The binder covers a mostly helical patch of a putative pterin-4-alpha-carbinolamine dehydratase from an unclassified Streptomyces. One target helix presents an arginine, a histidine and several alanines, and a short stretch near the C-terminus adds another alanine and histidine. All structures and binding effects described here are computed, with none measured.

Target sequence: MPSDPLSQKEIEDRLRELPGWAFGDDRIERTYRVGTHRDAGALVAHICAVQDELNHHSELTLGYNTVRLSVNSHDAGDVVTEQDFGLAERVEALAPAHGAS

Starting design, a 78-residue minibinder: LEEVKRLLEEAEKASPEEVEKLAGEIIEAMRREVKTLDEAYTFAAQLSRIAHAKLPPAKDREVQEGLDEIYEEVAAAQ

Predicted complex (target, then binder):
Amino acid sequence: MPSDPLSQKEIEDRLRELPGWAFGDDRIERTYRVGTHRDAGALVAHICAVQDELNHHSELTLGYNTVRLSVNSHDAGDVVTEQDFGLAERVEALAPAHGAS
Amino acid sequence: LEEVKRLLEEAEKASPEEVEKLAGEIIEAMRREVKTLDEAYTFAAQLSRIAHAKLPPAKDREVQEGLDEIYEEVAAAQ
């Protein structure tokens, strides 16, 4: 069974621990800025590997020196669940190695 | 991962000439110590950024090739 939908309050509480992430349109999102286009590509590749490990995937947008993630849980009816925050926390942990802010 | 981390800290402070030598040592330490793709990407990002900032393009490219080999080795071991 997929994770249960989170309430608005639960989402707001979790976002306090994740500065830079925002909630809207039943998704959580963040945009990372990096130093070079090569850094952005490497960050995307790392995120893809983590998403495959978790079997939970976001919409990723690669810009020149940015990477944007937007995610919710399709299996839960296109709403935010614990799995989405699990991904966000993993990405937050990996981001510093890439110089991402 | 202790040796990889120590060498990366040293490389952060090193001159470009020293980084040429340290990059090879870091890659070899990664071959010994890195076991997962998450670890590989993490340490590769740190070395790649140092190499890009401090090494001439030909040497930077050699570092990227070594890192690509590590990705392949780790993925194959999964």
């Amino acid at each position: 069974m997929p994770s249960d939908p989170l309430s608005q309050k639960e989402i707001e509480d979790r976002l306090r621990e994740l500065p830079g992430w925002a909630f809207g349109d039943d998704r959580i999102e963040r945009t990372y800025r990096v130093g070079t286009h090569r850094d952005a590509g490497a960050l995307v590749a790392h995120i893809c590997a983590v998403q495959d490990e978790l079997n939970h995937h976001s919409e990723l947008t690669l810009g020149y020196n940015t990477v944007r993630l937007s995610v919710n849980s399709h299996d839960a009816g296109d709403v935010v669940t614990e799995q989405d925050f699990g991904l966000a926390e993993r990405v937050e942990a990996l981001a510093p190695a890439h110089g991402a802010s | 991962l202790e040796e990889v981390k120590r060498l990366l800290e040293e490389a952060e402070k090193a001159s470009p000439e020293e980084v040429e030598k340290l990059a090879g040592e870091i890659i070899e330490a990664m071959r010994r110590e890195v076991k997962t793709l998450d670890e590989a990407y993490t340490f590769a990002a740190q070395l790649s950024r140092i190499a890009h900032a401090k090494l001439p393009p030909a040497k930077d490219r050699e570092v990227q090739e070594g890192l690509d080999e590590i990705y392949e080795e780790v993925a194959a071991a999964q």

The binder meets this patch through its third and fourth helices. Its Asp38 and Tyr41 face the target helix around His46, while its Ala45, Gln46 and Arg49 face target Ala97 and His98. Binder Ser48, His52, Asp60 and Gln64 gather around target Arg38. Each variant is compared with the current lead, initially this starting design.

With binder Gln46 mutated to Asn, predicted binding is weaker. Gln46 rests against target Ala97, which Asn, one methylene shorter, only grazes. New contacts form at target His46 and Ala49, but the hydrogen bonds from binder Ser48 to target Arg38 and from binder Arg49 to the Ala97 backbone disappear. Reach appears to matter here.

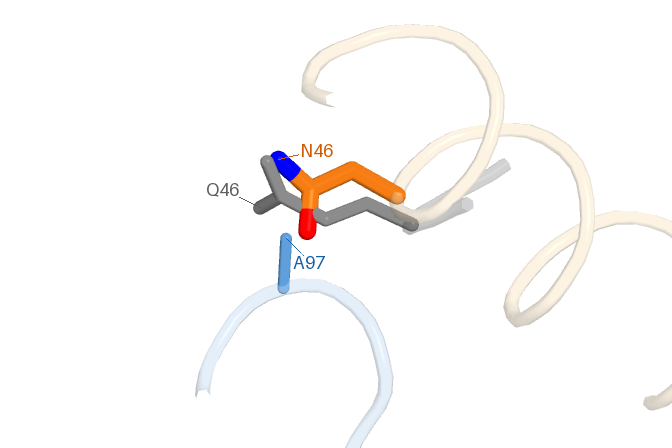
Gln46 to Asn beside target Ala97, with the old side chain in gray, the new one in orange and target residues in blue. The close-ups each come from a single predicted structure, whose polar contacts are dashed; some don't hold up in repeat predictions, and the text doesn't count them.

Binder Asp38 to Pro is predicted to be severely damaging. The aspartate hydrogen-bonds to target His46, and without it no reliable pose emerges. Proline cannot supply that side-chain bond and may also distort the third helix, so either effect could be responsible.

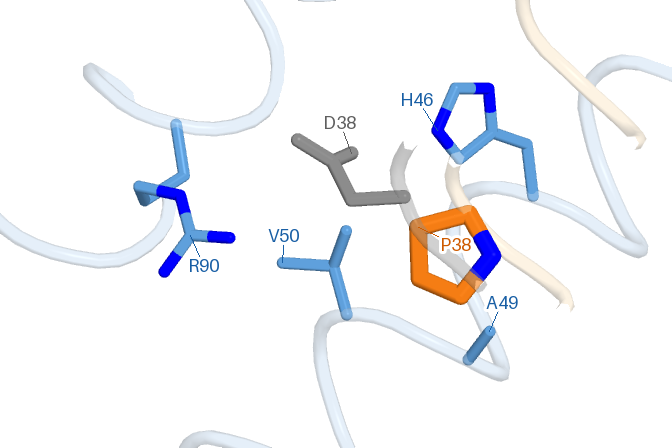
Asp38 to Pro, with target His46, Ala49, Val50 and Arg90.

The variant carrying binder Tyr41 to Glu is predicted to bind far worse. The tyrosine ring lies across target Ala45, His46 and Ala49, whereas the glutamate variant cannot be placed with confidence. A carboxylate is probably costly to bury against this largely nonpolar face, and it cannot replace the ring's flat surface.

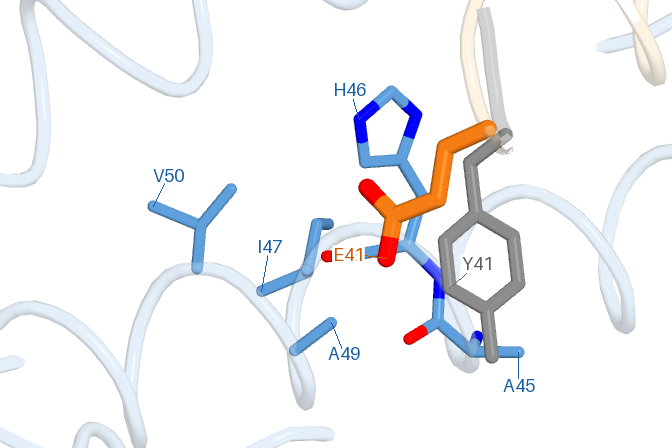
Tyr41 to Glu, overlaid on the earlier design's pose, with target Ala45, His46, Ile47, Ala49 and Val50.

When binder Tyr41 is mutated to Phe, predicted binding is stronger. The ring covers the same three target residues, although binder His52 loses its contact with target Arg38. The contacts do not explain the gain, but the site may prefer a ring with no hydroxyl to desolvate. This variant becomes the current lead.

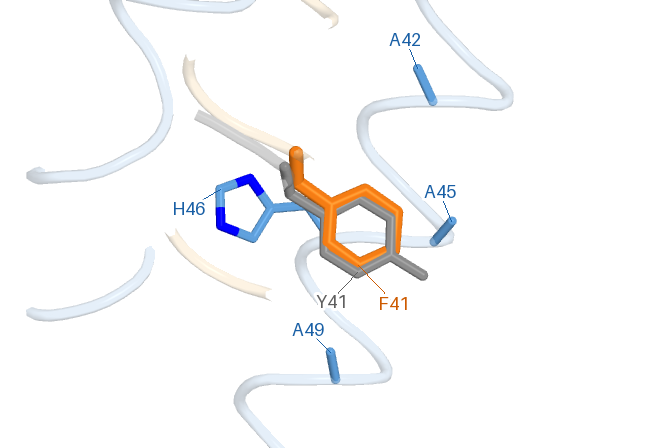
Tyr41 to Phe, with target Ala42, Ala45, His46 and Ala49.

Mutating binder Arg49 to Gln makes predicted binding much weaker. Arginine hydrogen-bonds to the backbone of target Ala97 and lies against His98. Glutamine keeps the His98 contact and instead bonds to target Asp39 and the His98 backbone, while binder Ser48 loses its bonds to target Arg38. The new bonds evidently do not compensate for the original arrangement.

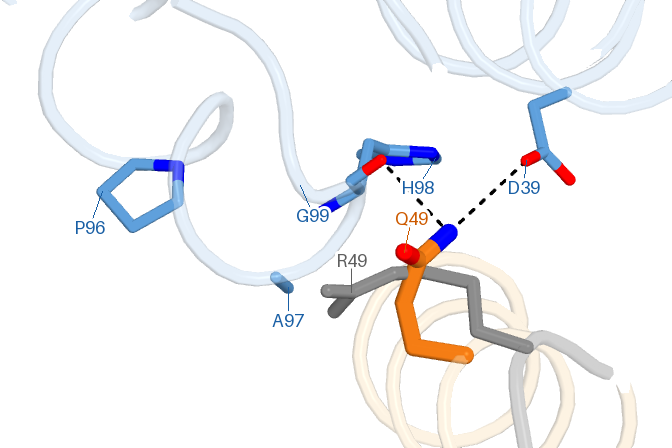
Arg49 to Gln, with target Asp39 and Pro96 through Gly99.

Binder Lys59 to Leu, in the fourth helix, is predicted to be advantageous. Neither residue makes lasting contact with the target, so the contacts offer no explanation. Leucine might stabilize the helix that carries the neighboring Asp60. The current lead now holds Phe41 and Leu59.

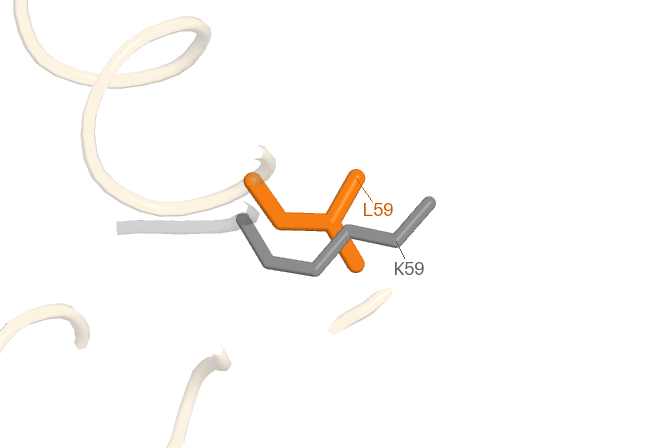
Lys59 to Leu, with no target residue near enough to draw.

The binder Gln64 to Glu variant is predicted to bind worse. Glutamate keeps the packing against target Arg38 and adds a salt bridge, while binder His52 shifts from target Thr36, its partner in the current lead, to Arg38. Since binder Asp60 already pairs with this arginine, a second carboxylate may cost more in desolvation and repulsion than it returns.

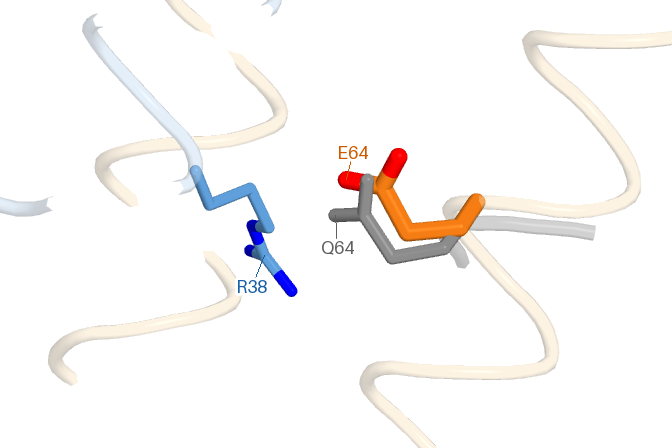
Gln64 to Glu beside target Arg38.

Binder Glu69 to Ala is predicted to be tolerated, leaving binding about the same. This fourth-helix position has no persistent target contact with either side chain, consistent with its charge mattering little to the interface. The mutation is not carried forward.

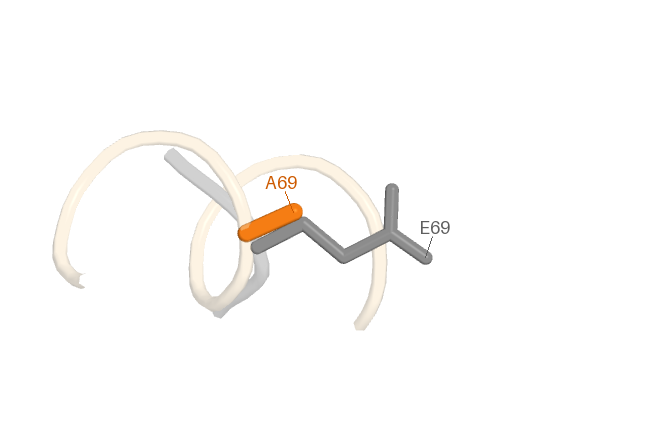
Glu69 to Ala, with no target residue within drawing range.

For binder Arg49 to Asn, predicted binding is far weaker. In the current lead, arginine bonds to the target Ala97 backbone and lies along His98 and Gly99, whereas asparagine merely brushes Ala97. Binder Ser48 and His52 release target Arg38 and Thr36, respectively, and binder Asp38 ends up near the like charge of target Glu53. These scattered changes suggest that Arg49 helps position the whole helix.

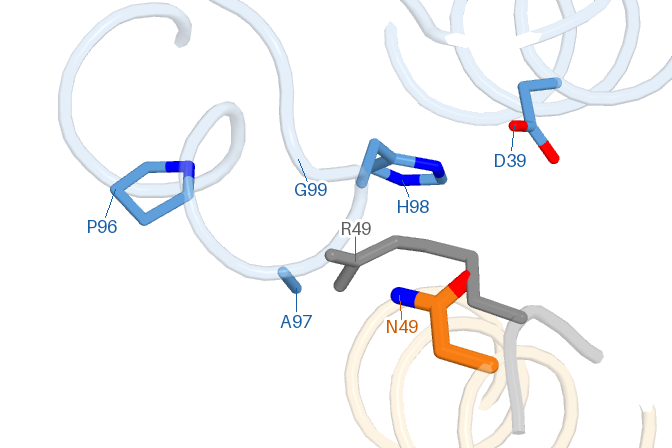
Arg49 to Asn, with target Asp39 and Pro96 through Gly99.

Binder Arg49 to Lys is predicted to be highly damaging. Lysine retains the positive charge but holds none of arginine's target contacts steadily. Binder Gln46 also leaves target Ala97, and binder Ser48 loses its bonds to target Arg38. Charge alone thus seems insufficient, pointing to the reach, flat shape and multiple donors of the guanidinium group.

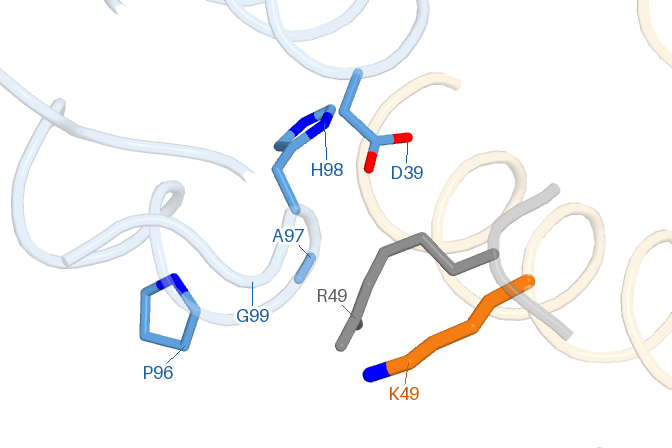
Arg49 to Lys, with target Asp39 and Pro96 through Gly99.

With Ala45 mutated to Phe, the binder is predicted to bind much worse. The alanine methyl sits directly against target Ala97 and His98, and the variant has no dependable pose. There is probably too little room for a ring where the two proteins approach so closely.

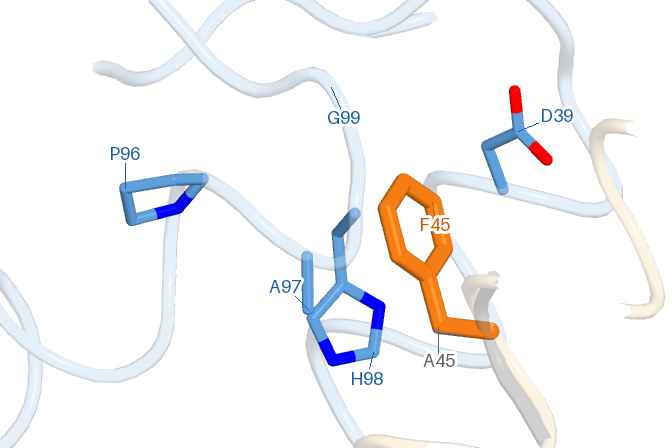
Ala45 to Phe, overlaid on the earlier design's pose, with target Asp39 and Pro96 through Gly99.

Predicted binding is much weaker after binder Thr42 is mutated to Ile. Threonine only skims target His46 and Ala97. Isoleucine packs against both, and binder Asp38 and His52 gain contacts too, but binder Ala45 loses target Ala97 and His98, and binder Gln46 loses Ala97. The added bulk may wedge the next helical turn away from the target.

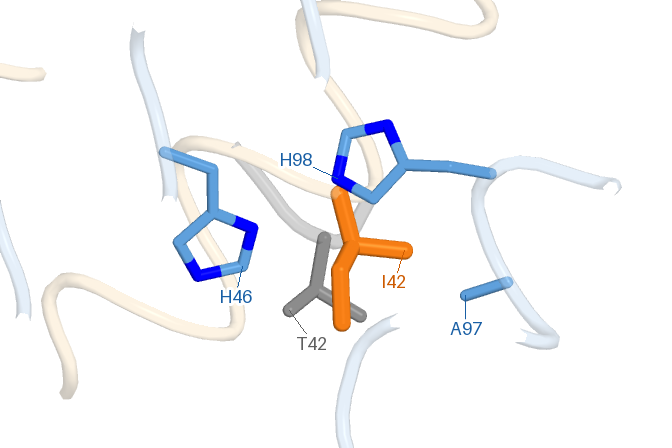
Thr42 to Ile, with target His46, Ala97 and His98.

The variant with binder Arg49 to Ser is predicted to bind far worse. No trustworthy pose remains once arginine's contacts with target Ala97, His98 and Gly99 are removed. Serine can donate a hydrogen bond but is presumably much too short to span this gap.

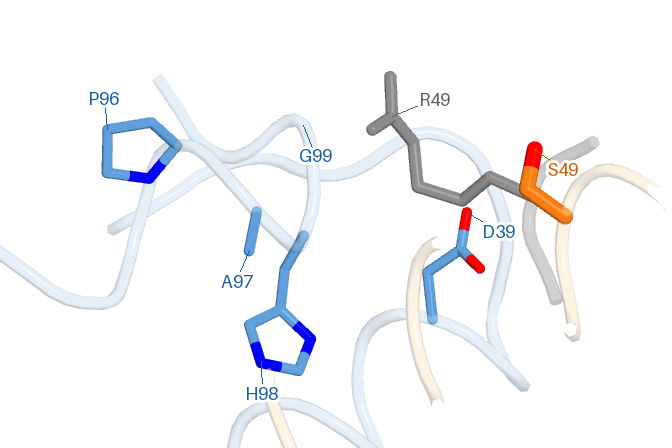
Arg49 to Ser, with target Asp39 and Pro96 through Gly99.

Binder Gln46 to Met gives stronger predicted binding. Methionine keeps the contact with target Ala97, although binder Ala45 gives up its own contact with that residue. A long, nonpolar side chain plausibly suits the alanine methyl better than an amide, while preserving the reach that Asn lacks. Met46 joins Phe41 and Leu59 in the current lead.

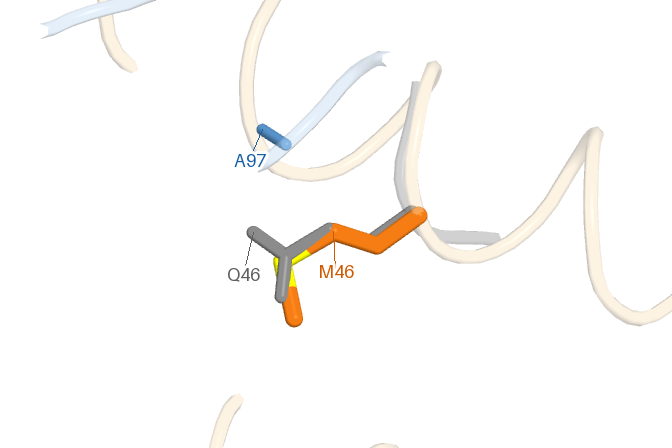
Gln46 to Met beside target Ala97.

Binder Ala45 to Ile is predicted to be very damaging. Alanine now touches only target His98, yet the isoleucine variant finds no convincing pose. Together with the Phe result, this suggests a space too tight for large side chains, whether branched or aromatic.

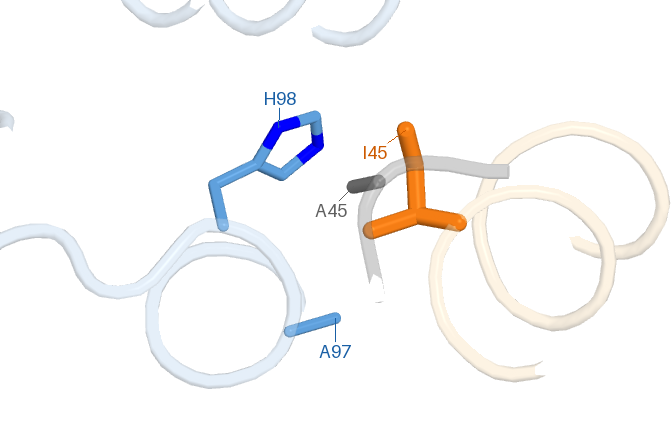
Ala45 to Ile, with target Ala97 and His98.

When binder Arg49 is mutated to Trp, predicted binding is far weaker. Arginine's hold on target Ala97 through Gly99 gives way to an uncertain pose. Tryptophan offers a flat surface and a donor, but its rigid, uncharged ring probably cannot present them as arginine does.

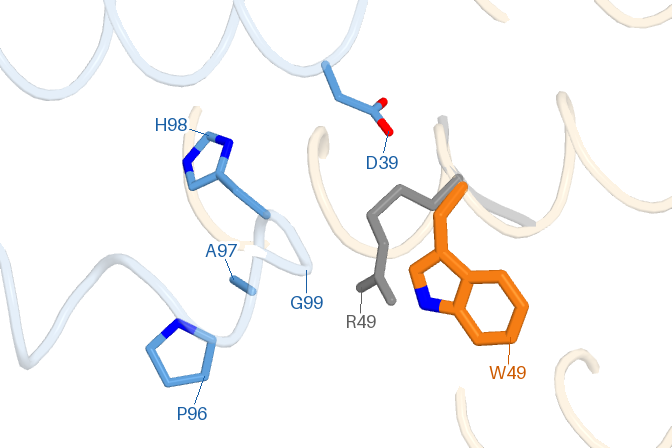
Arg49 to Trp, overlaid on the earlier design's pose, with target Asp39 and Pro96 through Gly99.

Binder Arg49 to Asn, this time alongside Met46, is again predicted to bind much worse. Here the variant has no reliable pose at all, so methionine does not appear to make up for arginine's backbone bond to target Ala97 and its packing along His98 and Gly99.

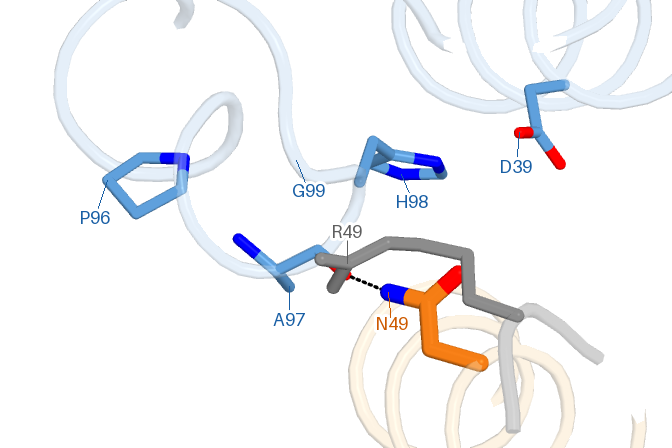
Arg49 to Asn in the Met46 background, with target Asp39 and Pro96 through Gly99.

Binder Thr42 to Asn weakens predicted binding. Both side chains make only glancing contact with target His46 and Ala97, so the contacts leave the loss unexplained. Considered with Ile, the result suggests that threonine's compact shape fits this position better than either a bulkier hydrophobe or an amide.

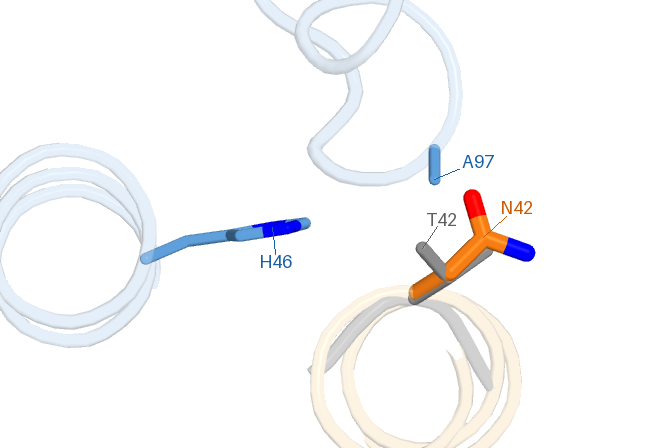
Thr42 to Asn, with target His46 and Ala97.

The best design overall combines Tyr41 to Phe, Lys59 to Leu and Gln46 to Met. It is predicted to bind far better than the starting design, with a confidently modelled interface.

Final design: LEEVKRLLEEAEKASPEEVEKLAGEIIEAMRREVKTLDEAFTFAAMLSRIAHAKLPPALDREVQEGLDEIYEEVAAAQ

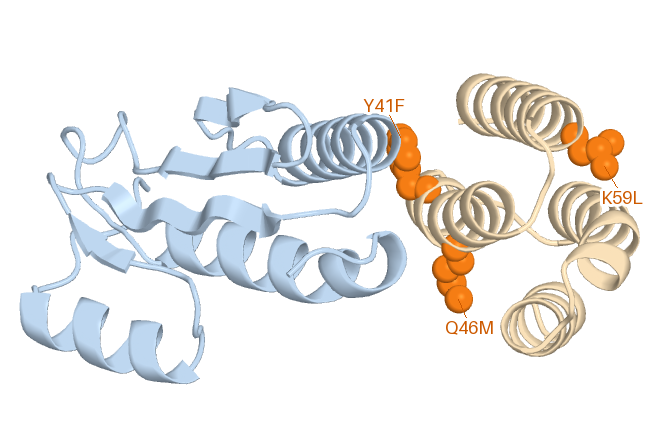
The final complex, with the target in pale blue, the binder in pale orange and side chains that differ from the start as orange spheres.

Against this target, the predictions favor a binder helix with nonpolar contacts held among a few precise polar ones. Binder position 41 suits an aromatic ring, Phe more than Tyr, over target Ala45, His46 and Ala49, with Asp38 bonding to His46 nearby. Position 46 suits a long, nonpolar side chain such as Met against target Ala97. Position 49 calls for Arg, which bonds to the Ala97 backbone and lies along His98 and Gly99, and positions 42 and 45 do best with compact Thr and Ala. Target Arg38 is held by hydrogen bonds from binder Ser48, a salt bridge from Asp60 and packing from neutral Gln64, while binder His52 rests on target Thr36. Away from the interface, Leu is favored over Lys at binder position 59.

The predictions disfavor proline at binder position 38, a carboxylate at 41 or 64, Ile or Asn at 42, bulk at 45, a shorter amide at 46 and every tested replacement for Arg49, including Lys. On this surface, an added salt bridge or packing contact can accompany weaker predicted binding when existing contacts are displaced.